# Mutating a minibinder against the SH2 domain of Ras GTPase-activating protein 1

The target is the SH2 domain of bovine Ras GTPase-activating protein 1.

Target sequence: WYHGKLDRTIAEERLRQAGKSGSYLIRESDRRPGSFVLSFLSQTNVVNHFRIIAMCGDYYIGGRRFSSLSDLIGYYSHVSCLLKGEKLLYPV

Starting binder sequence: NNEEERRLSPEVRRELERIARRAEELIGEEERARAEEEGYRLLMRLVEIYRRVSPRARERLRVPLFPLSGLEQHRRWFRQLAPKLRRVLQ

Nothing here is measured; every structure and outcome is a computed prediction.

## L61F

Q: Binder L61, in helix 4, only grazes target G63. Is predicted binding worse or better with L61F?

A: Neither; it is about unchanged, and the starting design remains the running best. F61 finds no steady partner, so its ring seems to add nothing. Nearby, binder V63 shifts its backbone hydrogen bond from target G62 to G63.

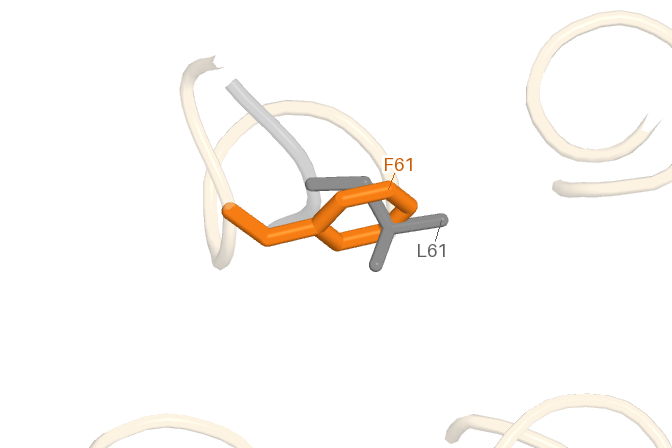
L61F, with the old side chain gray and the new one orange; target residues, blue in close-ups, are too distant to be drawn here. Each close-up shows one of several predicted models, with close polar atoms joined by dashes; only those that persist from model to model count as bonds in the text.

## Y50R

Q: Binder Y50, in helix 3, rests against target Y60 and G63. Is Y50R a gain, a loss or neutral for predicted binding?

A: A large loss. The variant cannot be placed reliably on the target, so its contacts are unknown. A flexible, charged side chain is probably a poor substitute for a flat ring here.

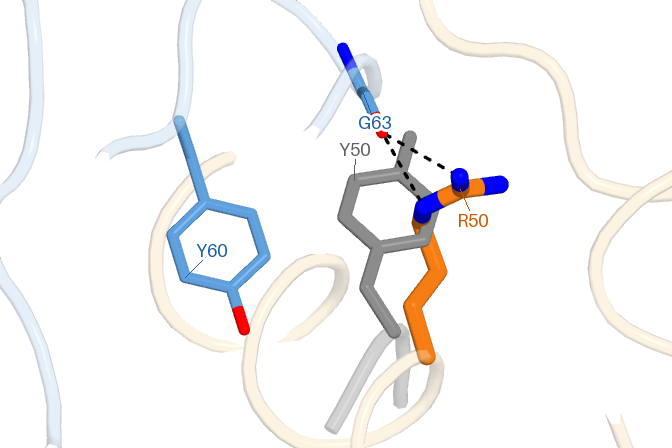
Y50R with target Y60 and G63.

## E37D/L43R

Q: In helix 3, binder E37 forms a salt bridge with target R32, and binder L43 touches target I53. Is E37D/L43R predicted to bind better than the running best?

A: No, it is modelled as a far poorer binder, with no dependable bound arrangement. Aspartate may be too short for the salt bridge, or arginine may put a charge on a nonpolar surface; the effects cannot be separated.

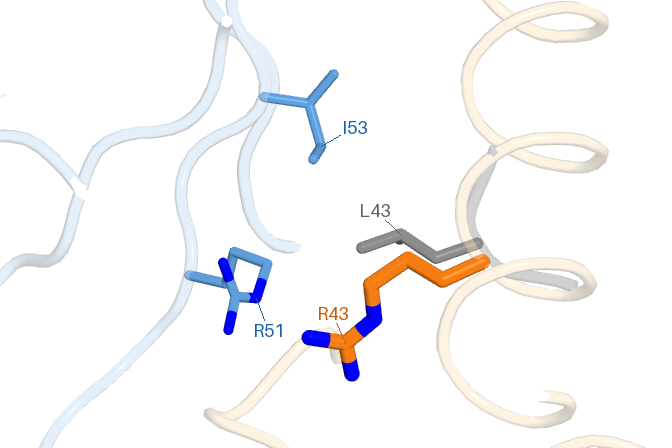
L43R, laid onto the earlier design's pose, with target R51 and I53.

## R58E

Q: Binder R58, in helix 4, lies against target R65, another positive residue. Should R58E be avoided?

A: Not necessarily; it is predicted to be neutral, though it is not kept. E58 forms a salt bridge with target R65, while contacts elsewhere rearrange: binder L65 leaves target L82, and binder S69 loses its hydrogen bond to target R8. Gains and losses may cancel.

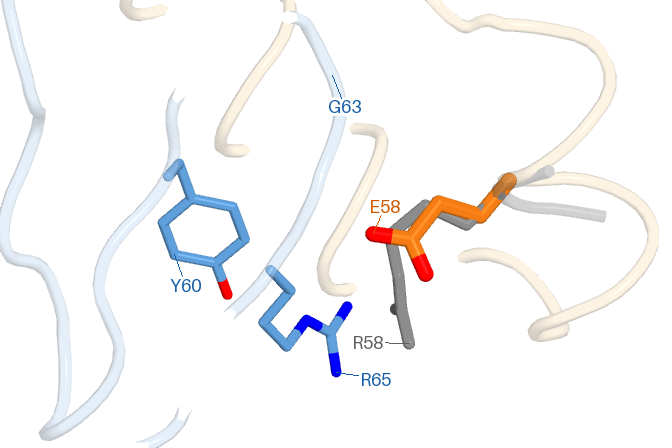
R58E with target Y60, G63 and R65.

## R62L/V63M

Q: In the binder's loop, R62 lies against the like-charged target R64, and binder V63 touches target G62, sharing a backbone hydrogen bond with it. Is modelled binding worse or better with R62L/V63M?

A: Far worse, and no trustworthy complex emerges. The longer methionine might disturb the pairing of the backbones, but this variant alone cannot assign blame to either mutation.

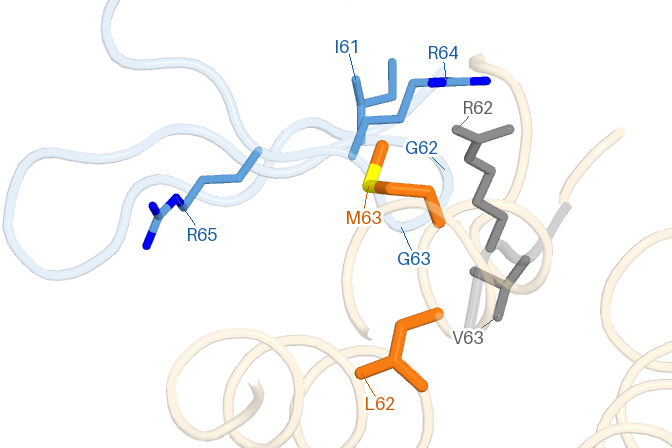
R62L/V63M, laid onto the earlier design's pose, with target I61, G62, G63, R64 and R65.

## V47F

Q: Binder V47, in helix 3, nestles among target I53, M55 and Y60. Label V47F as a predicted gain, loss or neutral change.

A: A large loss, leaving the binder's placement uncertain. Both residues are hydrophobic, so size is the likely problem: a phenyl ring may not fit where valine does.

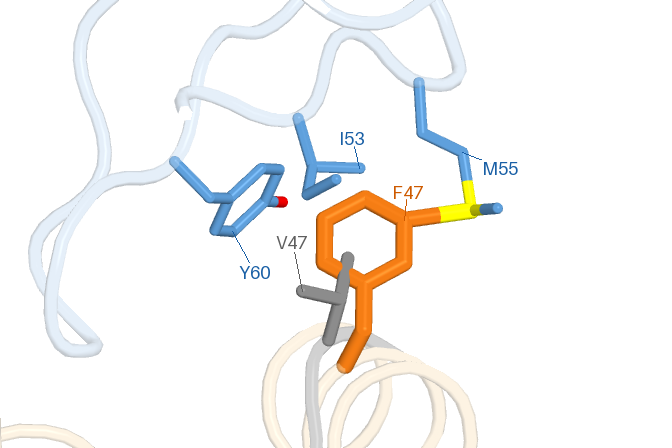
V47F with target I53, M55 and Y60.

## R51M/V63L

Q: Binder R51, in helix 3, lies across target M55, C56 and Y60, while binder V63 pairs with the backbone of target G62. Is R51M/V63L expected to bind better than the running best?

A: No, it is predicted to bind far more poorly. With no reliable model of the complex, contacts cannot say why. This variant and R62L/V63M both enlarge binder V63, which casts suspicion on that change without isolating it.

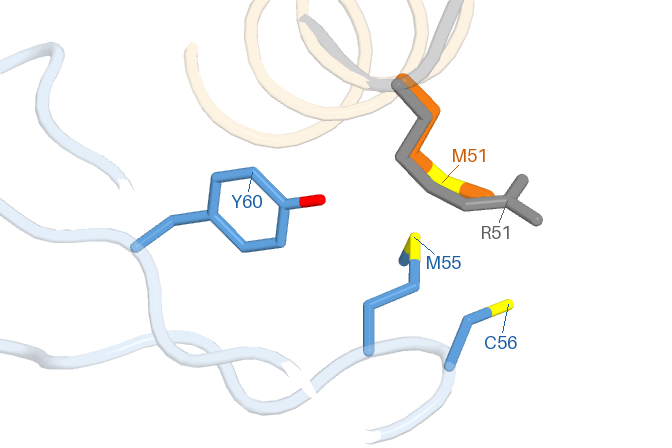
R51M with target M55, C56 and Y60.

## L65P

Q: Binder loop residue L65 sits on a hydrophobic patch of target F50, I61 and L82. Should L65P be avoided?

A: Yes, predicted binding drops. P65 keeps target F50 and I61 and picks up G62, but no longer reaches L82. Proline probably covers the patch less fully and may also constrain the loop's backbone.

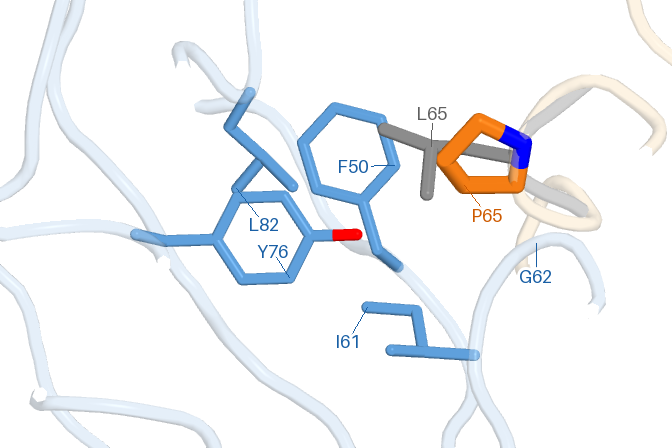
L65P with target F50, I61, G62, Y76 and L82.

## L65Y/F66A

Q: Binder L65 touches target F50, I61 and L82. Its neighbour, binder F66, leans on target R51 and shares a backbone hydrogen bond with it. Is predicted binding worse or better with L65Y/F66A?

A: Better, and this variant becomes the running best. Y65 covers target F50, I61, G62 and L82 and hydrogen-bonds to the L82 backbone. A66 keeps the backbone bond but gives up the packing on target R51, which binder L43 and L68 now contact. Tyrosine plausibly fills the patch better, though alanine may also help by making room.

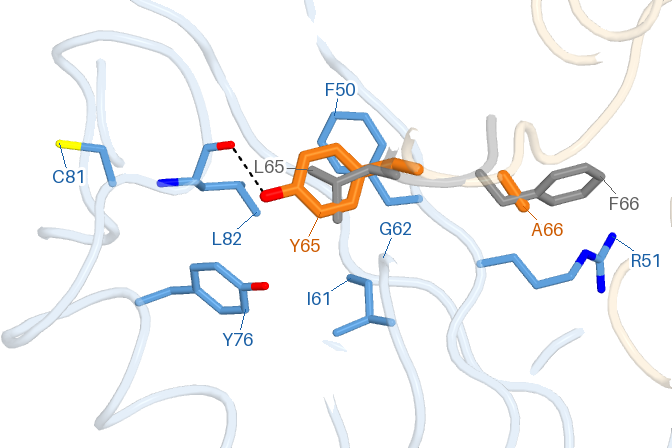
L65Y/F66A with target F50, R51, I61, G62, Y76, C81 and L82.

## V47I

Q: Binder V47 contacts target I53, M55 and Y60. Does V47I count as a gain, a loss or neutral for computed binding?

A: A loss. I47 touches the same residues, but binder E48 parts from target M55, binder R51 from target Y60, and binder R58 stops packing against target R65. As with phenylalanine, the site seems too tight: even one extra carbon may push neighbours away.

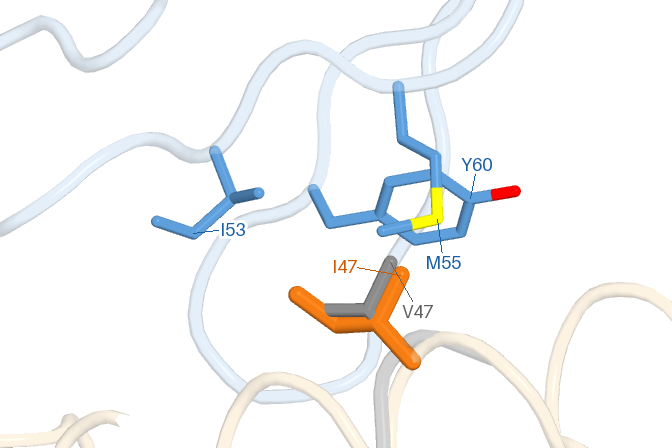
V47I with target I53, M55 and Y60.

## M44V/E48R

Q: In helix 3 of the running best, binder M44 lies on target I53 and M55, and binder E48 on target M55. Would M44V/E48R be predicted to bind better?

A: Yes, it is the better binder in the model and becomes the running best. V44 only brushes target I53 and M55, while R48 rests on M55. In the loop, binder R62 gains target G63, binder V63 leaves target G62, and binder Y65 loses its hydrogen bond to target L82. These contacts do not explain the gain, and neither mutation can be credited alone.

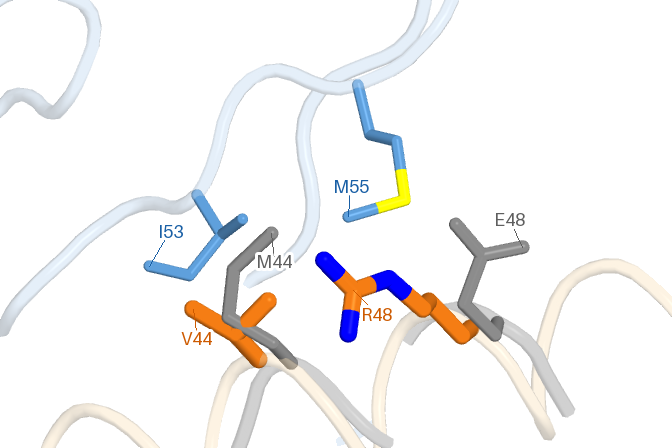
M44V/E48R with target I53 and M55.

## R62H

Q: Binder loop residue R62 now hydrogen-bonds to the backbone of target G62 and touches target G63 and R64. Should R62H be avoided?

A: Yes, modelled binding drops. H62 still touches target G63 and R64, without the hydrogen bond or the close like charges. The contacts leave the cause unclear; perhaps the rigid, polar ring sits awkwardly here.

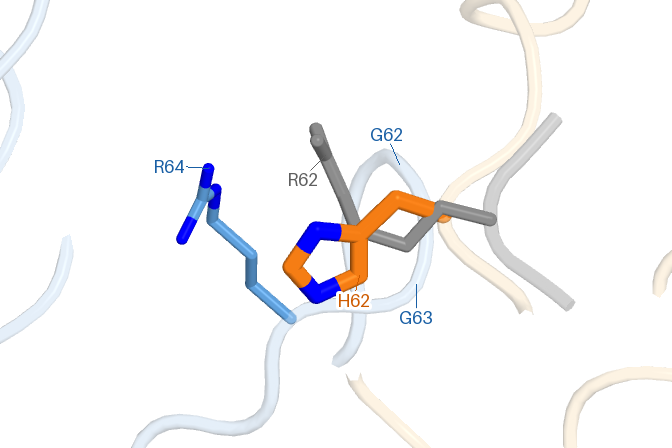
R62H with target G62, G63 and R64.

## R62L

Q: Binder R62 still bonds to target G62 and lies along target G63 and R64. Is expected binding worse or better with R62L alone?

A: Neither; it is about the same, so arginine stays. L62 touches target G63 and R64, binder V63 regains target G62, and binder Y65 reaches target Y76, while binder E36 loses a salt bridge to target R31. Arginine's hydrogen bond thus seems dispensable. This also points to V63M as the trouble in R62L/V63M, although the surrounding design differs.

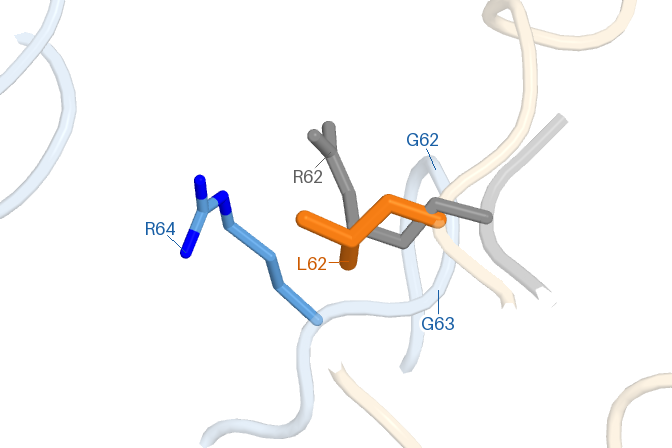
R62L with target G62, G63 and R64.

## E37F

Q: Binder E37, in helix 3, pairs its charge with target R32. Label E37F as a gain, a loss or neutral for predicted binding.

A: A loss. F37 makes only glancing contact with target R32, which probably cannot repay the missing salt bridge.

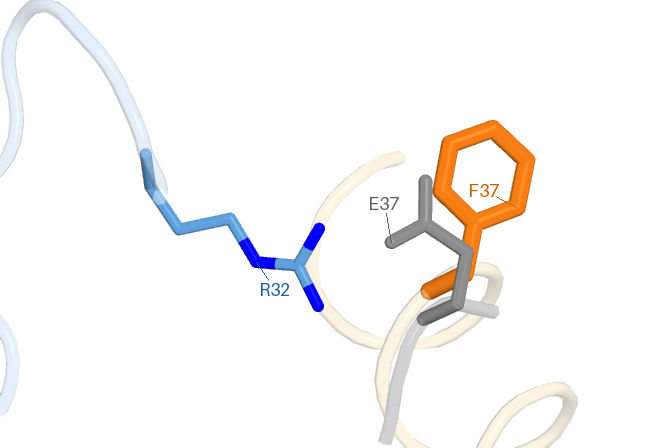
E37F with target R32.

## E37Q/R51L

Q: Binder E37 bridges to target R32, and binder R51 spans target M55, C56 and Y60. Is E37Q/R51L computed to bind better than the running best?

A: No, it is predicted to be a poorer binder. Q37 hydrogen-bonds to target R32, and L51 keeps the arginine's partners. Losing the charge pair is a plausible cause, consistent with E37F, but R51L may contribute.

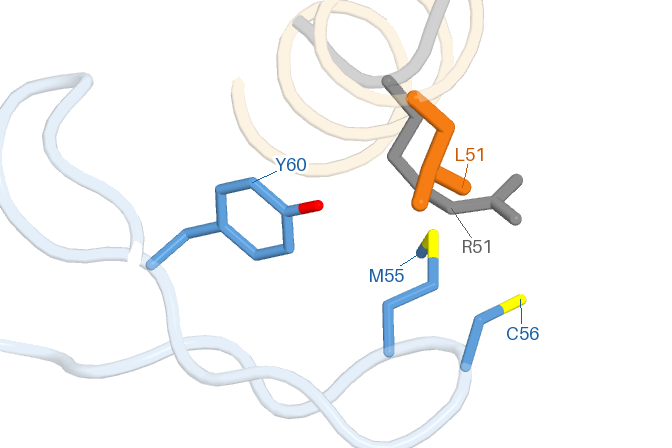
R51L with target M55, C56 and Y60.

## L68E

Q: Binder loop residue L68 rests on V37 and H49 in the target's strands. Should L68E be avoided?

A: No, it boosts predicted binding and is carried forward. E68 keeps both contacts and adds a salt bridge to target R27, while its backbone hydrogen-bonds to target H49 and R51. Nearby, binder Y65 gains target Y76 and binder A66 regains its backbone bond to target R51. Glutamate's carbon chain probably preserves the packing while its charge reaches a partner that leucine cannot use.

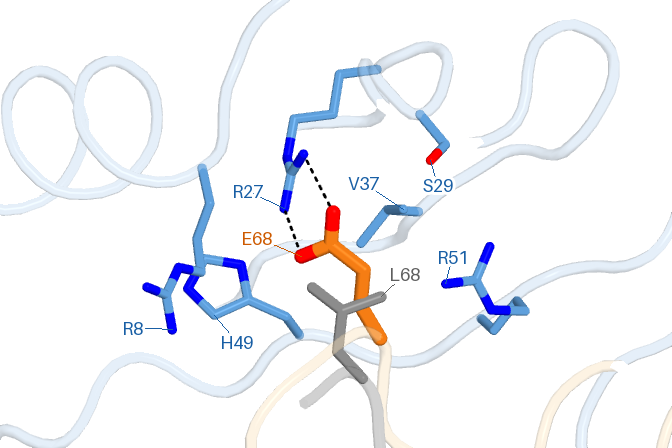
L68E with target R8, R27, S29, V37, H49 and R51.

## What this target wants from a binder

The best design overall carries M44V/E48R/L65Y/F66A/L68E and is predicted to bind far better than the start.

Its sequence: NNEEERRLSPEVRRELERIARRAEELIGEEERARAEEEGYRLLVRLVRIYRRVSPRARERLRVPYAPESGLEQHRRWFRQLAPKLRRVLQ

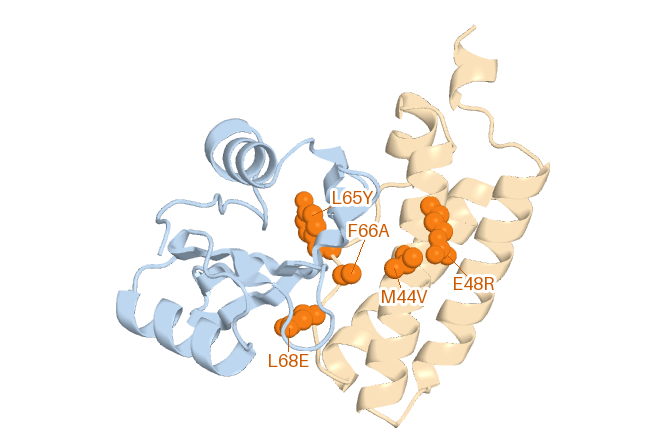
The final complex, with the target pale blue, the binder pale orange, and side chains that differ from the start as orange spheres.

Along binder helix 3, the predictions favor nonpolar packing over target I53, M55 and Y60, supplied by binder Y40, L43, V47, Y50 and the long side chain of R51. Position 47 does best with compact valine, position 50 with its aromatic ring, and position 37 with glutamate facing target R32. Binder V44 and R48 are favored as a pair.

In the binder's loop, they favor Y65 on the hydrophobic patch around target F50, I61 and L82, together with a small A66, and an acidic residue at position 68 facing target R27. Backbone hydrogen bonds to target H49 and R51 appear to anchor this stretch.

They disfavor extra bulk at binder position 47, arginine at 50, proline at 65, histidine at 62 and loss of the charge at 37. Arginine at 43 and larger residues at 63 are suspect, though seen only alongside other mutations. Removing like-charge contacts at binder positions 58 and 62 brings no predicted gain by itself.